Researcher: What surface does this minibinder cover?

Modeller: A patch of dihydroorotate dehydrogenase from Alphaproteobacteria, where charged helical residues adjoin strands bearing a tryptophan and a leucine. All structures and outcomes here are computed, not measured.

Researcher: The target sequence is: MNLVYKICSKDEWDKAILNKFYGGSEIDNKDGFIHLSTKKQLNETVTKHFRGKKNLLVISFSTKKIRDNIKWEVSRNGDLFPHYYGNLETKFAEKTYNLHLNANGIHEFPENFFS

The 94-residue binder starts as: MTEEERLREIERVFYRFALRILPPEAAEMAGEILKGFLENGKPPEGVAPVEMTDEELEQIIEMFQEMSRRGLIRKNEAEGMIAAARVLARRKKQ

Predicted structure:
């Protein structure tokens, strides 16, 4: 399955579930699109933008189900990142993972997430 | 248009714009980009940068634009294919 991922707080996602749409973070709204990541981009994204933050979720979405709204655009370091334009329906979420913050302030993905 | 007819038209455009005109390495890169989006909705993984001239890169870009104009691929994905081509193209110094 070909997936892209959103990292957000549990509080944001709980509100999105209630509303049936995820409208994006404050930065997403400032930029005009919802920032998503590939699996390979997740560790860097967490380290650069979410260091030390608690109660994070990683939420997967099928690229096939949301294809009409994804633009792959060049971002930091010249890499392509998936950007979602519009409000993202929560029913398109495939799976939700808890992102654990360890005692050293480093986020840990679930066992086998990257395998 | 059926999915089979759509894919045949995509192959025809790819042949005309890439296979007949471009060096094999550039055509192969363009093909991998196209395949990644058609099959997976995302850029391909593991494709090495390819040296090419600005004219060769422009030909690849025009090909994706032509496919989009004909309604053969999604406009947002054509934009992604073009971005991928720019990332993977390594300019020749001439």
């Amino acid at each position: 399955m070909n997936l892209v991922y959103k990292i957000c707080s549990k509080d944001e996602w709980d509100k999105a579930i209630l509303n049936k749409f995820y409208g994006g973070s404050e930065i997403d709204n400032k930029d005009g699109f919802i920032h998503l990541s590939t699996k390979k981009q997740l560790n860097e994204t967490v380290t650069k933008h979410f260091r030390g933050k608690k109660n994070l979720l990683v939420i997967s979405f099928s690229t096939k189900k949301i294809r009409d709204n994804i633009k792959w655009e060049v971002s930091r370091n010249g890499d392509l990142f998936p950007h979602y334009y519009g409000n993202l329906e929560t029913k398109f979420a495939e799976k939700t993972y808890n992102l654990h913050l360890n005692a050293n302030g480093i986020h840990e993905f679930p066992e086998n997430f990257f395998s | 248009m059926t999915e089979e007819e759509r894919l045949r038209e995509i192959e025809r455009v790819f042949y005309r714009f890439a296979l007949r005109i471009l060096p094999p390495e550039a055509a192969e890169m363009a093909g991998e980009i196209l395949k990644g989006f058609l099959e997976n909705g995302k850029p391909p993984e593991g494709v090495a940068p390819v040296e090419m001239t600005d004219e060769e890169l422009e030909q690849i870009i025009e090909m994706f634009q032509e496919m989009s104009r004909r309604g053969l691929i999604r406009k947002n994905e054509a934009e992604g294919m073009i971005a991928a081509a720019r990332v993977l193209a390594r300019r020749k110094k001439q």

The first round puts glutamate in place of Asn40 and lysine in place of Arg74. Binder Asn40, in helix 2, hydrogen-bonds to target Asn2; loop residue Arg74 lies against target Arg67 and pairs with Asp68. What happens?

Modeller: The variant comes out behind in the prediction. The Asn2 hydrogen bond, Arg67 packing and Asp68 salt bridge disappear, so either mutation could be responsible.

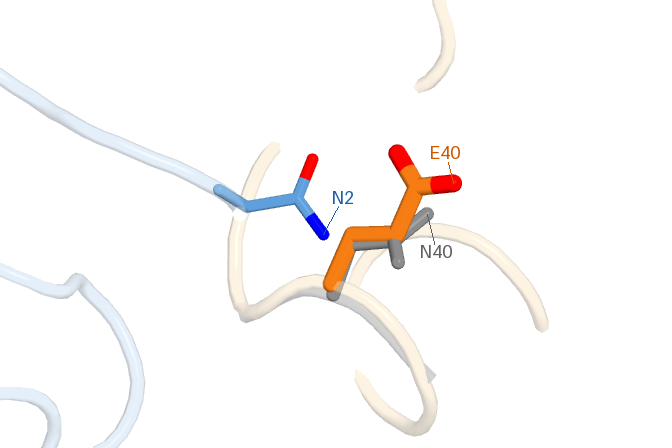
Glutamate in place of Asn40 beside target Asn2, with the old side chain gray, the new orange and target residues blue. In every panel, a dashed line is a polar contact in that particular model; a bond that most other predictions lack is treated as absent in the text.

Researcher: What about leucine in place of Glu39, which grazes target Lys64 from helix 2?

Modeller: Predicted binding is about the same, so the parent sequence stays. Leucine only brushes target Asn2, suggesting a peripheral position.

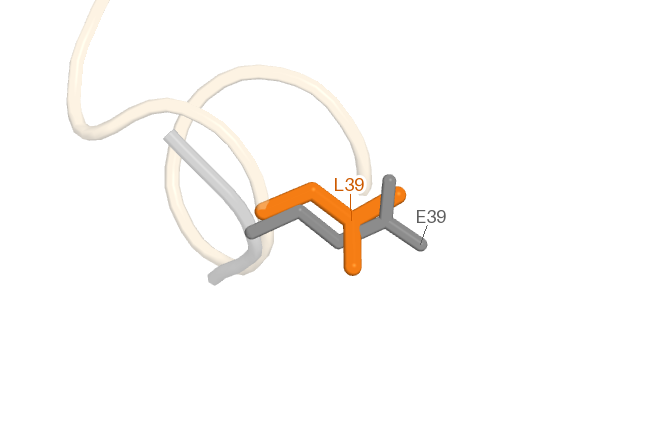
Leucine in place of Glu39.

Researcher: And glutamate in place of Val87, which rests on target Leu80 from helix 4?

Modeller: That is predicted to weaken binding greatly, and no reliable bound arrangement emerges. Pressing a carboxylate against leucine probably sheds its water without supplying a polar partner.

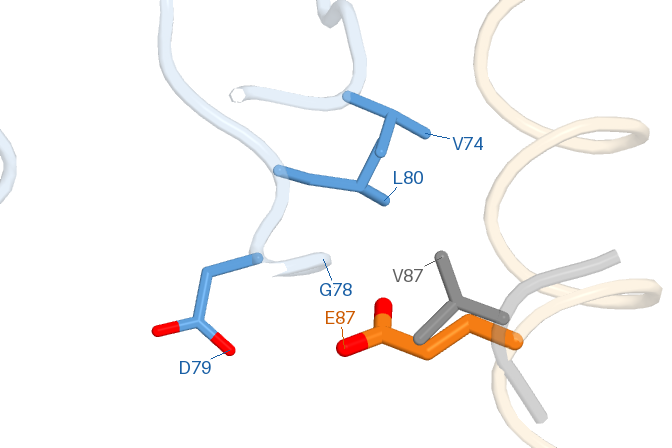
Glutamate in place of Val87, near target Val74, Asp79 and Leu80.

Researcher: Next come leucine in place of Phe37, methionine in place of Pro43 and asparagine in place of Arg74. Phe37, in helix 2, touches target Trp72; loop residue Pro43 touches Trp72 and Leu80; Arg74 pairs with target Asp68.

Modeller: This underperforms badly in silico, leaving the binder's placement uncertain. Losing both rings around target Trp72 may matter, but no mutation is isolated.

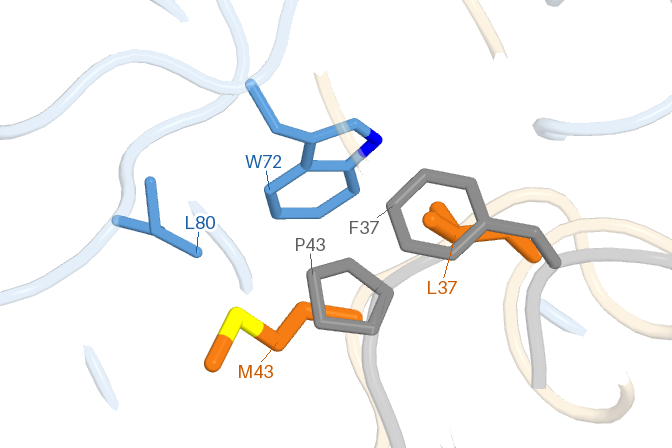
Methionine in place of Pro43 and leucine in place of Phe37, with target Trp72 and Leu80.

Researcher: How about tyrosine in place of Gly41, methionine in place of Asn76 and leucine in place of Glu77? Gly41's loop backbone hydrogen-bonds to target Trp72. In helix 4, Asn76 bonds to the target backbone at Arg67 and Ile70, and Glu77 pairs with Arg67.

Modeller: The variant is expected to be a much weaker binder, and its docking is unresolved. Hydrophobic side chains cannot replace those polar links, and tyrosine may crowd the loop.

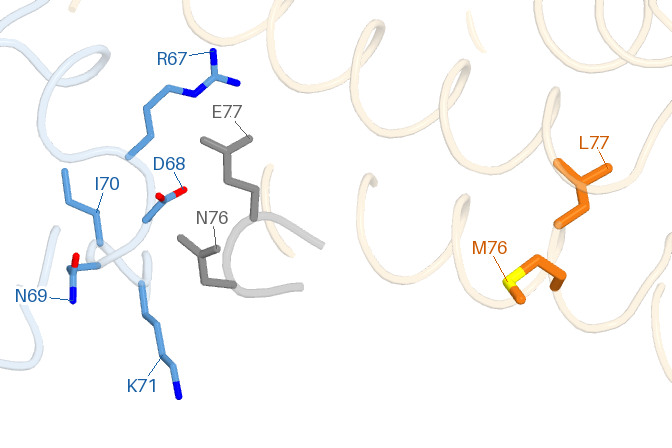
Methionine in place of Asn76 and leucine in place of Glu77, overlaid on the parent pose near target Arg67 and Ile70.

Researcher: Take histidine in place of Asn40, isoleucine in place of Pro43 and tryptophan in place of Arg74. The originals meet the target at Asn2, at Trp72 and Leu80, and at Arg67 and Asp68, respectively.

Modeller: It comes out far behind in the prediction, with no trustworthy structure. Added bulk and removal of the charge facing target Asp68 are possible causes.

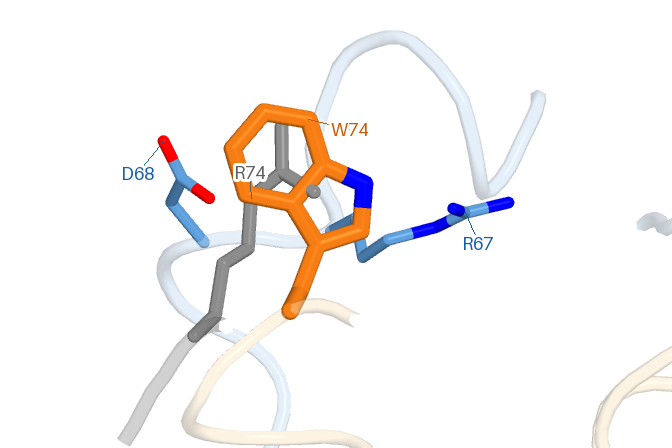
Tryptophan in place of Arg74, beside target Arg67 and Asp68.

Researcher: What of leucine in place of Pro43, against target Trp72 and Leu80, with leucine in place of Glu77, the partner of target Arg67?

Modeller: Together they are predicted to impair binding severely. The new contacts are uncertain, but leucine offers neither proline's rigidity nor glutamate's charge, and either loss could matter.

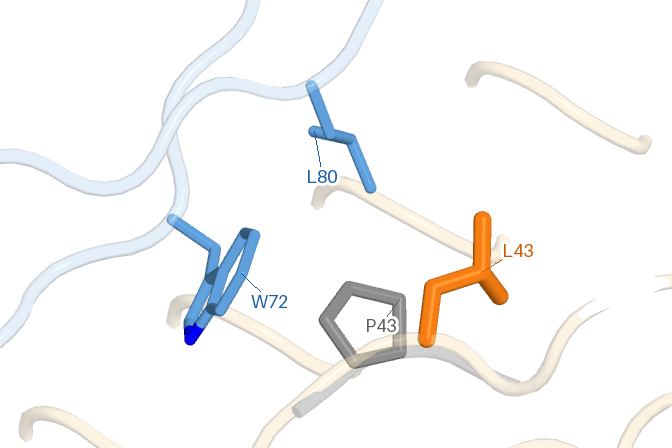
Leucine in place of Pro43, overlaid on the parent pose near target Trp72 and Leu80.

Researcher: Now isoleucine in place of that same Pro43, leucine in place of Glu45 and arginine in place of Glu79. Loop residue Glu45 skims target Lys40, while Glu79, in helix 4, pairs with target Lys71.

Modeller: A far weaker binder is expected, with no dependable placement. Arginine may repel target Lys71, although every variant lacking Pro43 fares similarly.

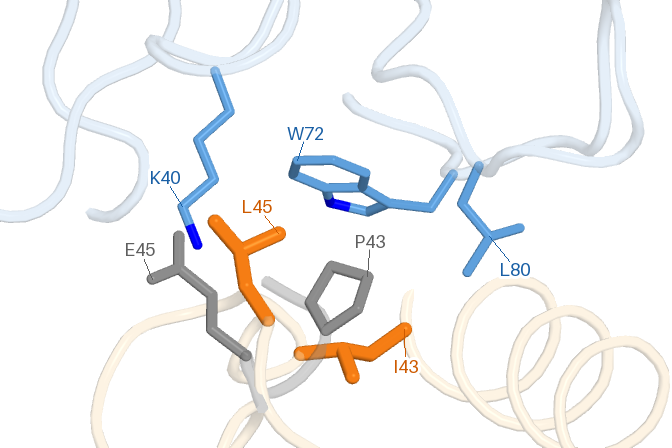
Isoleucine in place of Pro43 and leucine in place of Glu45, overlaid on the parent pose near target Lys40, Trp72 and Leu80.

Researcher: And glutamate in place of Phe37, tyrosine in place of Asn40 and threonine in place of Gly41? This stretch touches target Trp72 and Asn2 and makes backbone hydrogen bonds to Arg67, Thr63 and Trp72.

Modeller: In silico it underperforms heavily and finds no convincing fit. Charge beside target Trp72, or crowding where helix 2 ends, could explain that.

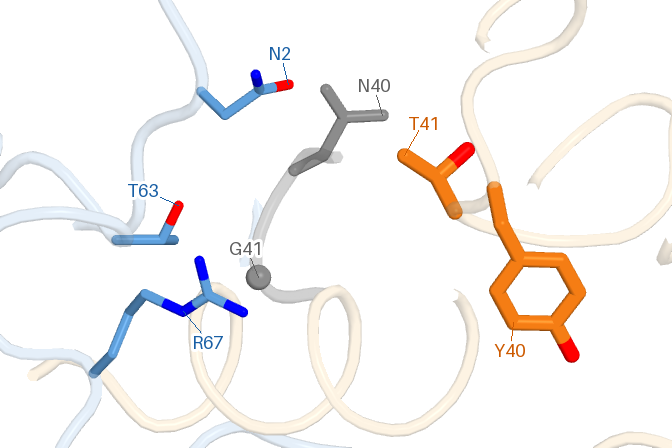
Tyrosine in place of Asn40 and threonine in place of Gly41, overlaid on the parent pose near target Asn2, Thr63 and Arg67.

Researcher: Consider valine in place of Leu38, in helix 2, isoleucine in place of Asn40 and serine in place of Glu45. Leu38 and Glu45 graze target Arg67 and Lys40; Asn40 bonds to target Asn2.

Modeller: These are predicted to weaken binding. Valine makes no lasting contact, and serine still grazes Lys40. Isoleucine touches Asn2 without hydrogen-bonding to it, a plausible cost shared with the first round.

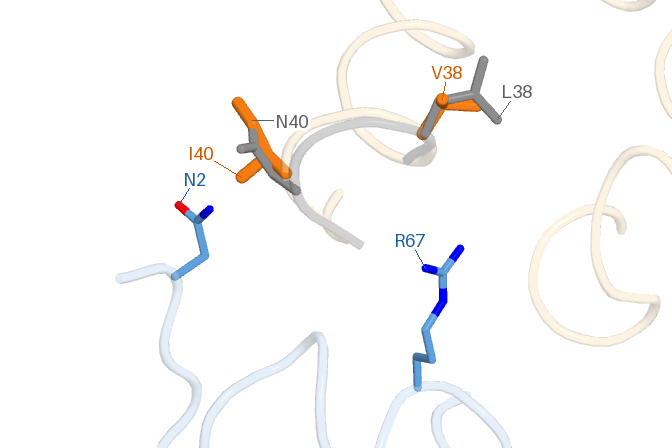
Isoleucine in place of Asn40 and valine in place of Leu38, with target Asn2 and Arg67.

Researcher: What about leucine in place of Tyr15, off the interface in helix 1, with aspartate in place of Asn40, the partner of target Asn2?

Modeller: This comes out ahead in the prediction and becomes the parent sequence. Leu15 stays off the target. Aspartate, close to asparagine in shape, keeps the hydrogen bond that glutamate and isoleucine lose. Binder Lys42 leaves Asn2, and binder Arg74 settles against target Asp68. These contacts don't clearly explain the gain, and neither mutation earns sole credit.

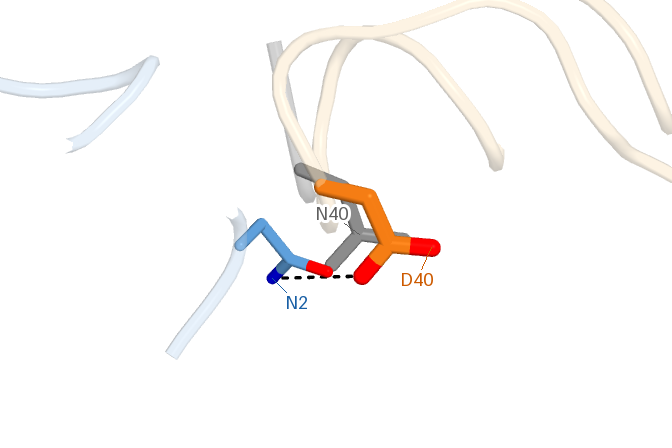
Aspartate in place of Asn40, beside target Asn2.

Researcher: Then methionine in place of Lys42, a loop residue lying on target Trp72?

Modeller: It is predicted to strengthen binding and is carried forward. Methionine keeps that contact, and its flexible, uncharged side chain probably suits the indole ring better.

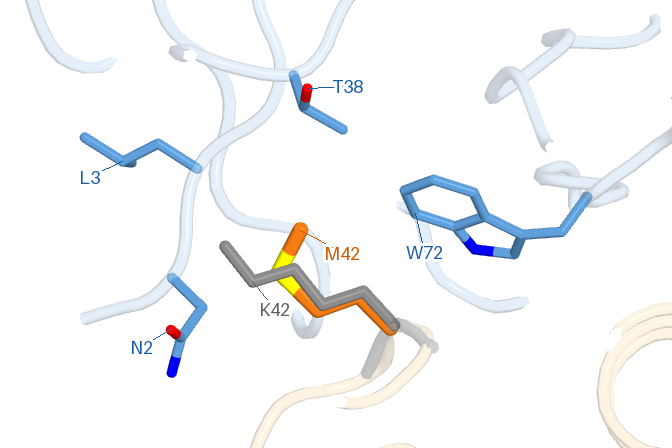
Methionine in place of Lys42, near target Asn2, Thr38 and Trp72.

Researcher: Next are arginine in place of Leu19, alanine in place of Gln59 and methionine in place of Val87. The first two, in helices 1 and 3, lack stable target contacts; Val87 touches target Leu80.

Modeller: The trio outperforms in silico, and all three join the parent sequence. Met87 reaches target Asp79 as well as Leu80, and binder Phe37 regains a backbone hydrogen bond to target Arg67. Longer nonpolar reach may help, though the other mutations, still off the interface, could contribute.

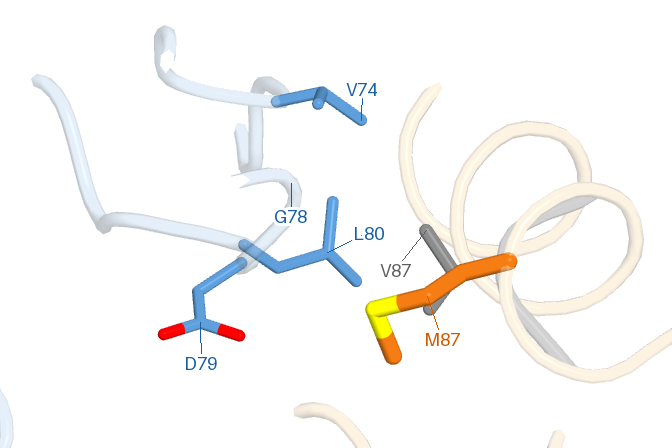
Methionine in place of Val87, near target Val74, Asp79 and Leu80.

Researcher: And aspartate in place of Gly46, a loop residue with no regular target partner?

Modeller: It comes out about level in the prediction and is not kept. A salt bridge forms with target Lys40, perhaps too exposed to water to add much.

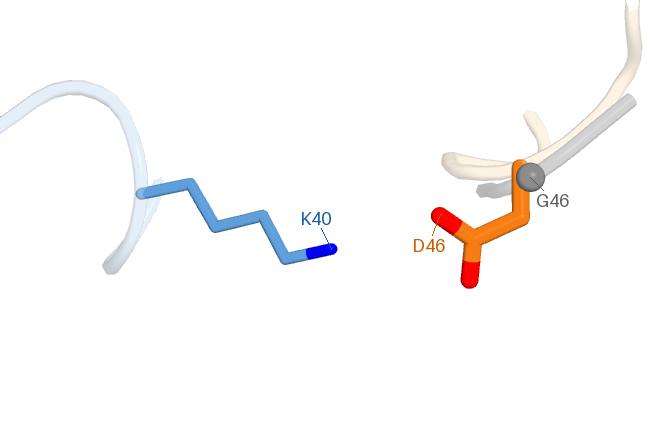
Aspartate in place of Gly46, beside target Lys40.

Researcher: How about tyrosine in place of Gly41, tyrosine in place of Glu45 and threonine in place of Asn76? Gly41 bonds to target Trp72, Glu45 now pairs with target Lys40, and Asn76 bonds to the target backbone.

Modeller: They are predicted to impair binding sharply. Tyr41 lies against target Thr63, Lys64 and Arg67 but loses the Trp72 bond. Tyr45 trades the salt bridge for a hydrogen bond, and Thr76 scarcely reaches the target. The new packing apparently cannot make up for the lost polar links.

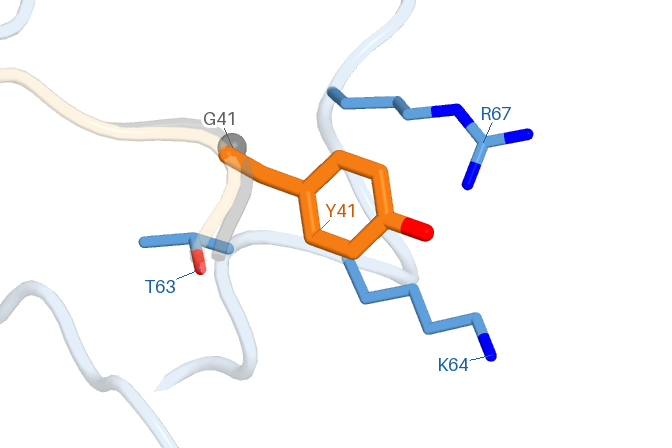
Tyrosine in place of Gly41, near target Thr63, Lys64 and Arg67.

Researcher: What of valine in place of Ile73, a loop residue without consistent target contact?

Modeller: Expected binding is essentially unchanged, and the parent sequence stands. Valine also stays clear of the target, which probably explains it.

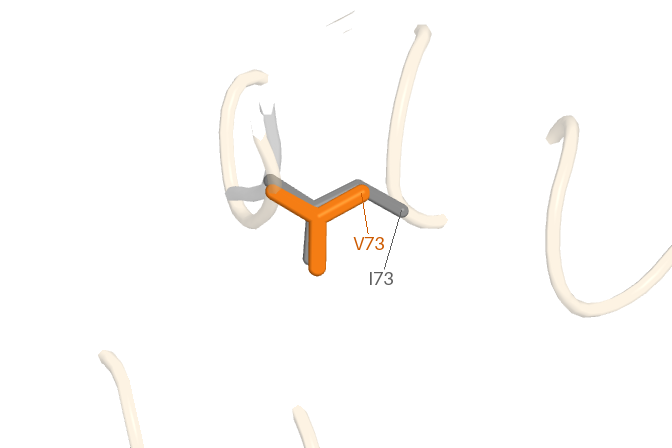
Valine in place of Ile73.

Researcher: And tyrosine in place of Gly41 with histidine in place of Met42? Both originals contact target Trp72, and Met42 now touches Asn2 too.

Modeller: The pair comes out far behind in the prediction. Tyr41 keeps the Trp72 backbone bond and adds a hydrogen bond to target Ile70; His42 touches target Met1, Thr38 and Trp72. However, binder Phe37 loses its hydrogen bond and Glu45 its salt bridge. Every variant replacing Gly41 does poorly, suggesting the loop needs glycine, though it never changes alone.

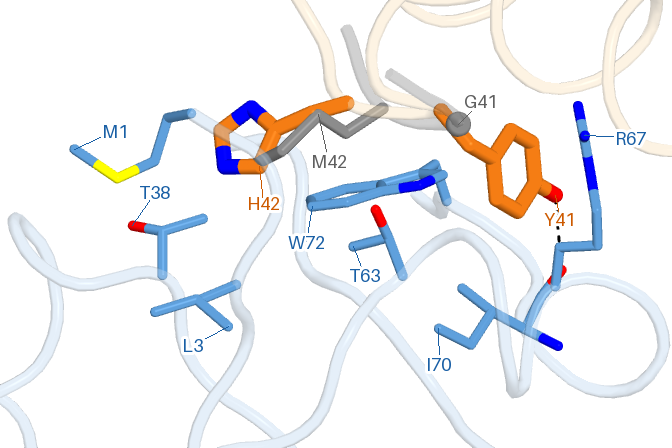
Histidine in place of Met42 and tyrosine in place of Gly41, near target Met1, Thr38, Arg67, Ile70 and Trp72.

Researcher: Which design is best overall?

Modeller: The one carrying Leu15, Arg19, Asp40, Met42, Ala59 and Met87, expected to be a much stronger binder than the start, with a confidently modelled interface: MTEEERLREIERVFLRFARRILPPEAAEMAGEILKGFLEDGMPPEGVAPVEMTDEELEAIIEMFQEMSRRGLIRKNEAEGMIAAARMLARRKKQ

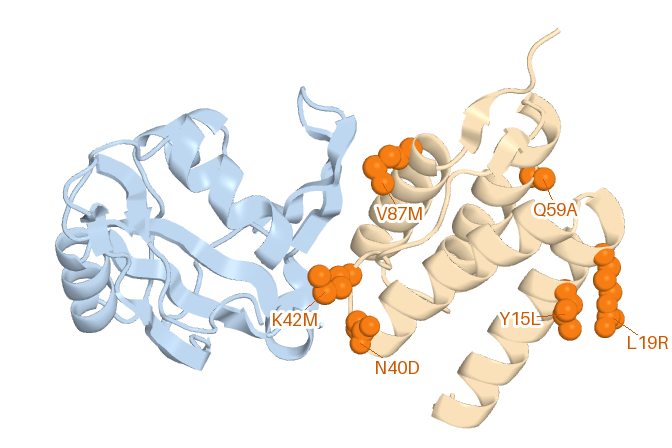
The final complex, with the target pale blue, the binder pale orange and side chains differing from the start as orange spheres.

Researcher: What does this target want from a binder?

Modeller: The predictions favor nonpolar cover for target Trp72 and Leu80, supplied by binder Phe37, Met42, Pro43 and Met87, with glycine at 41 making a backbone hydrogen bond. Of the kept mutations, only Met42 shows its benefit alone. Binder position 40 seems to suit a short polar side chain, although Asp40's hydrogen bond to target Asn2 is absent from the final model.

Around that core, they favor keeping binder Asn76 against the target backbone, and binder Glu45, Arg74, Glu77 and Glu79 paired with target Lys40, Asp68, Arg67 and Lys71, respectively. They disfavor glutamate at 87 and, on evidence from combined mutations, replacing Phe37, Gly41 or Pro43 or stripping out those polar partners.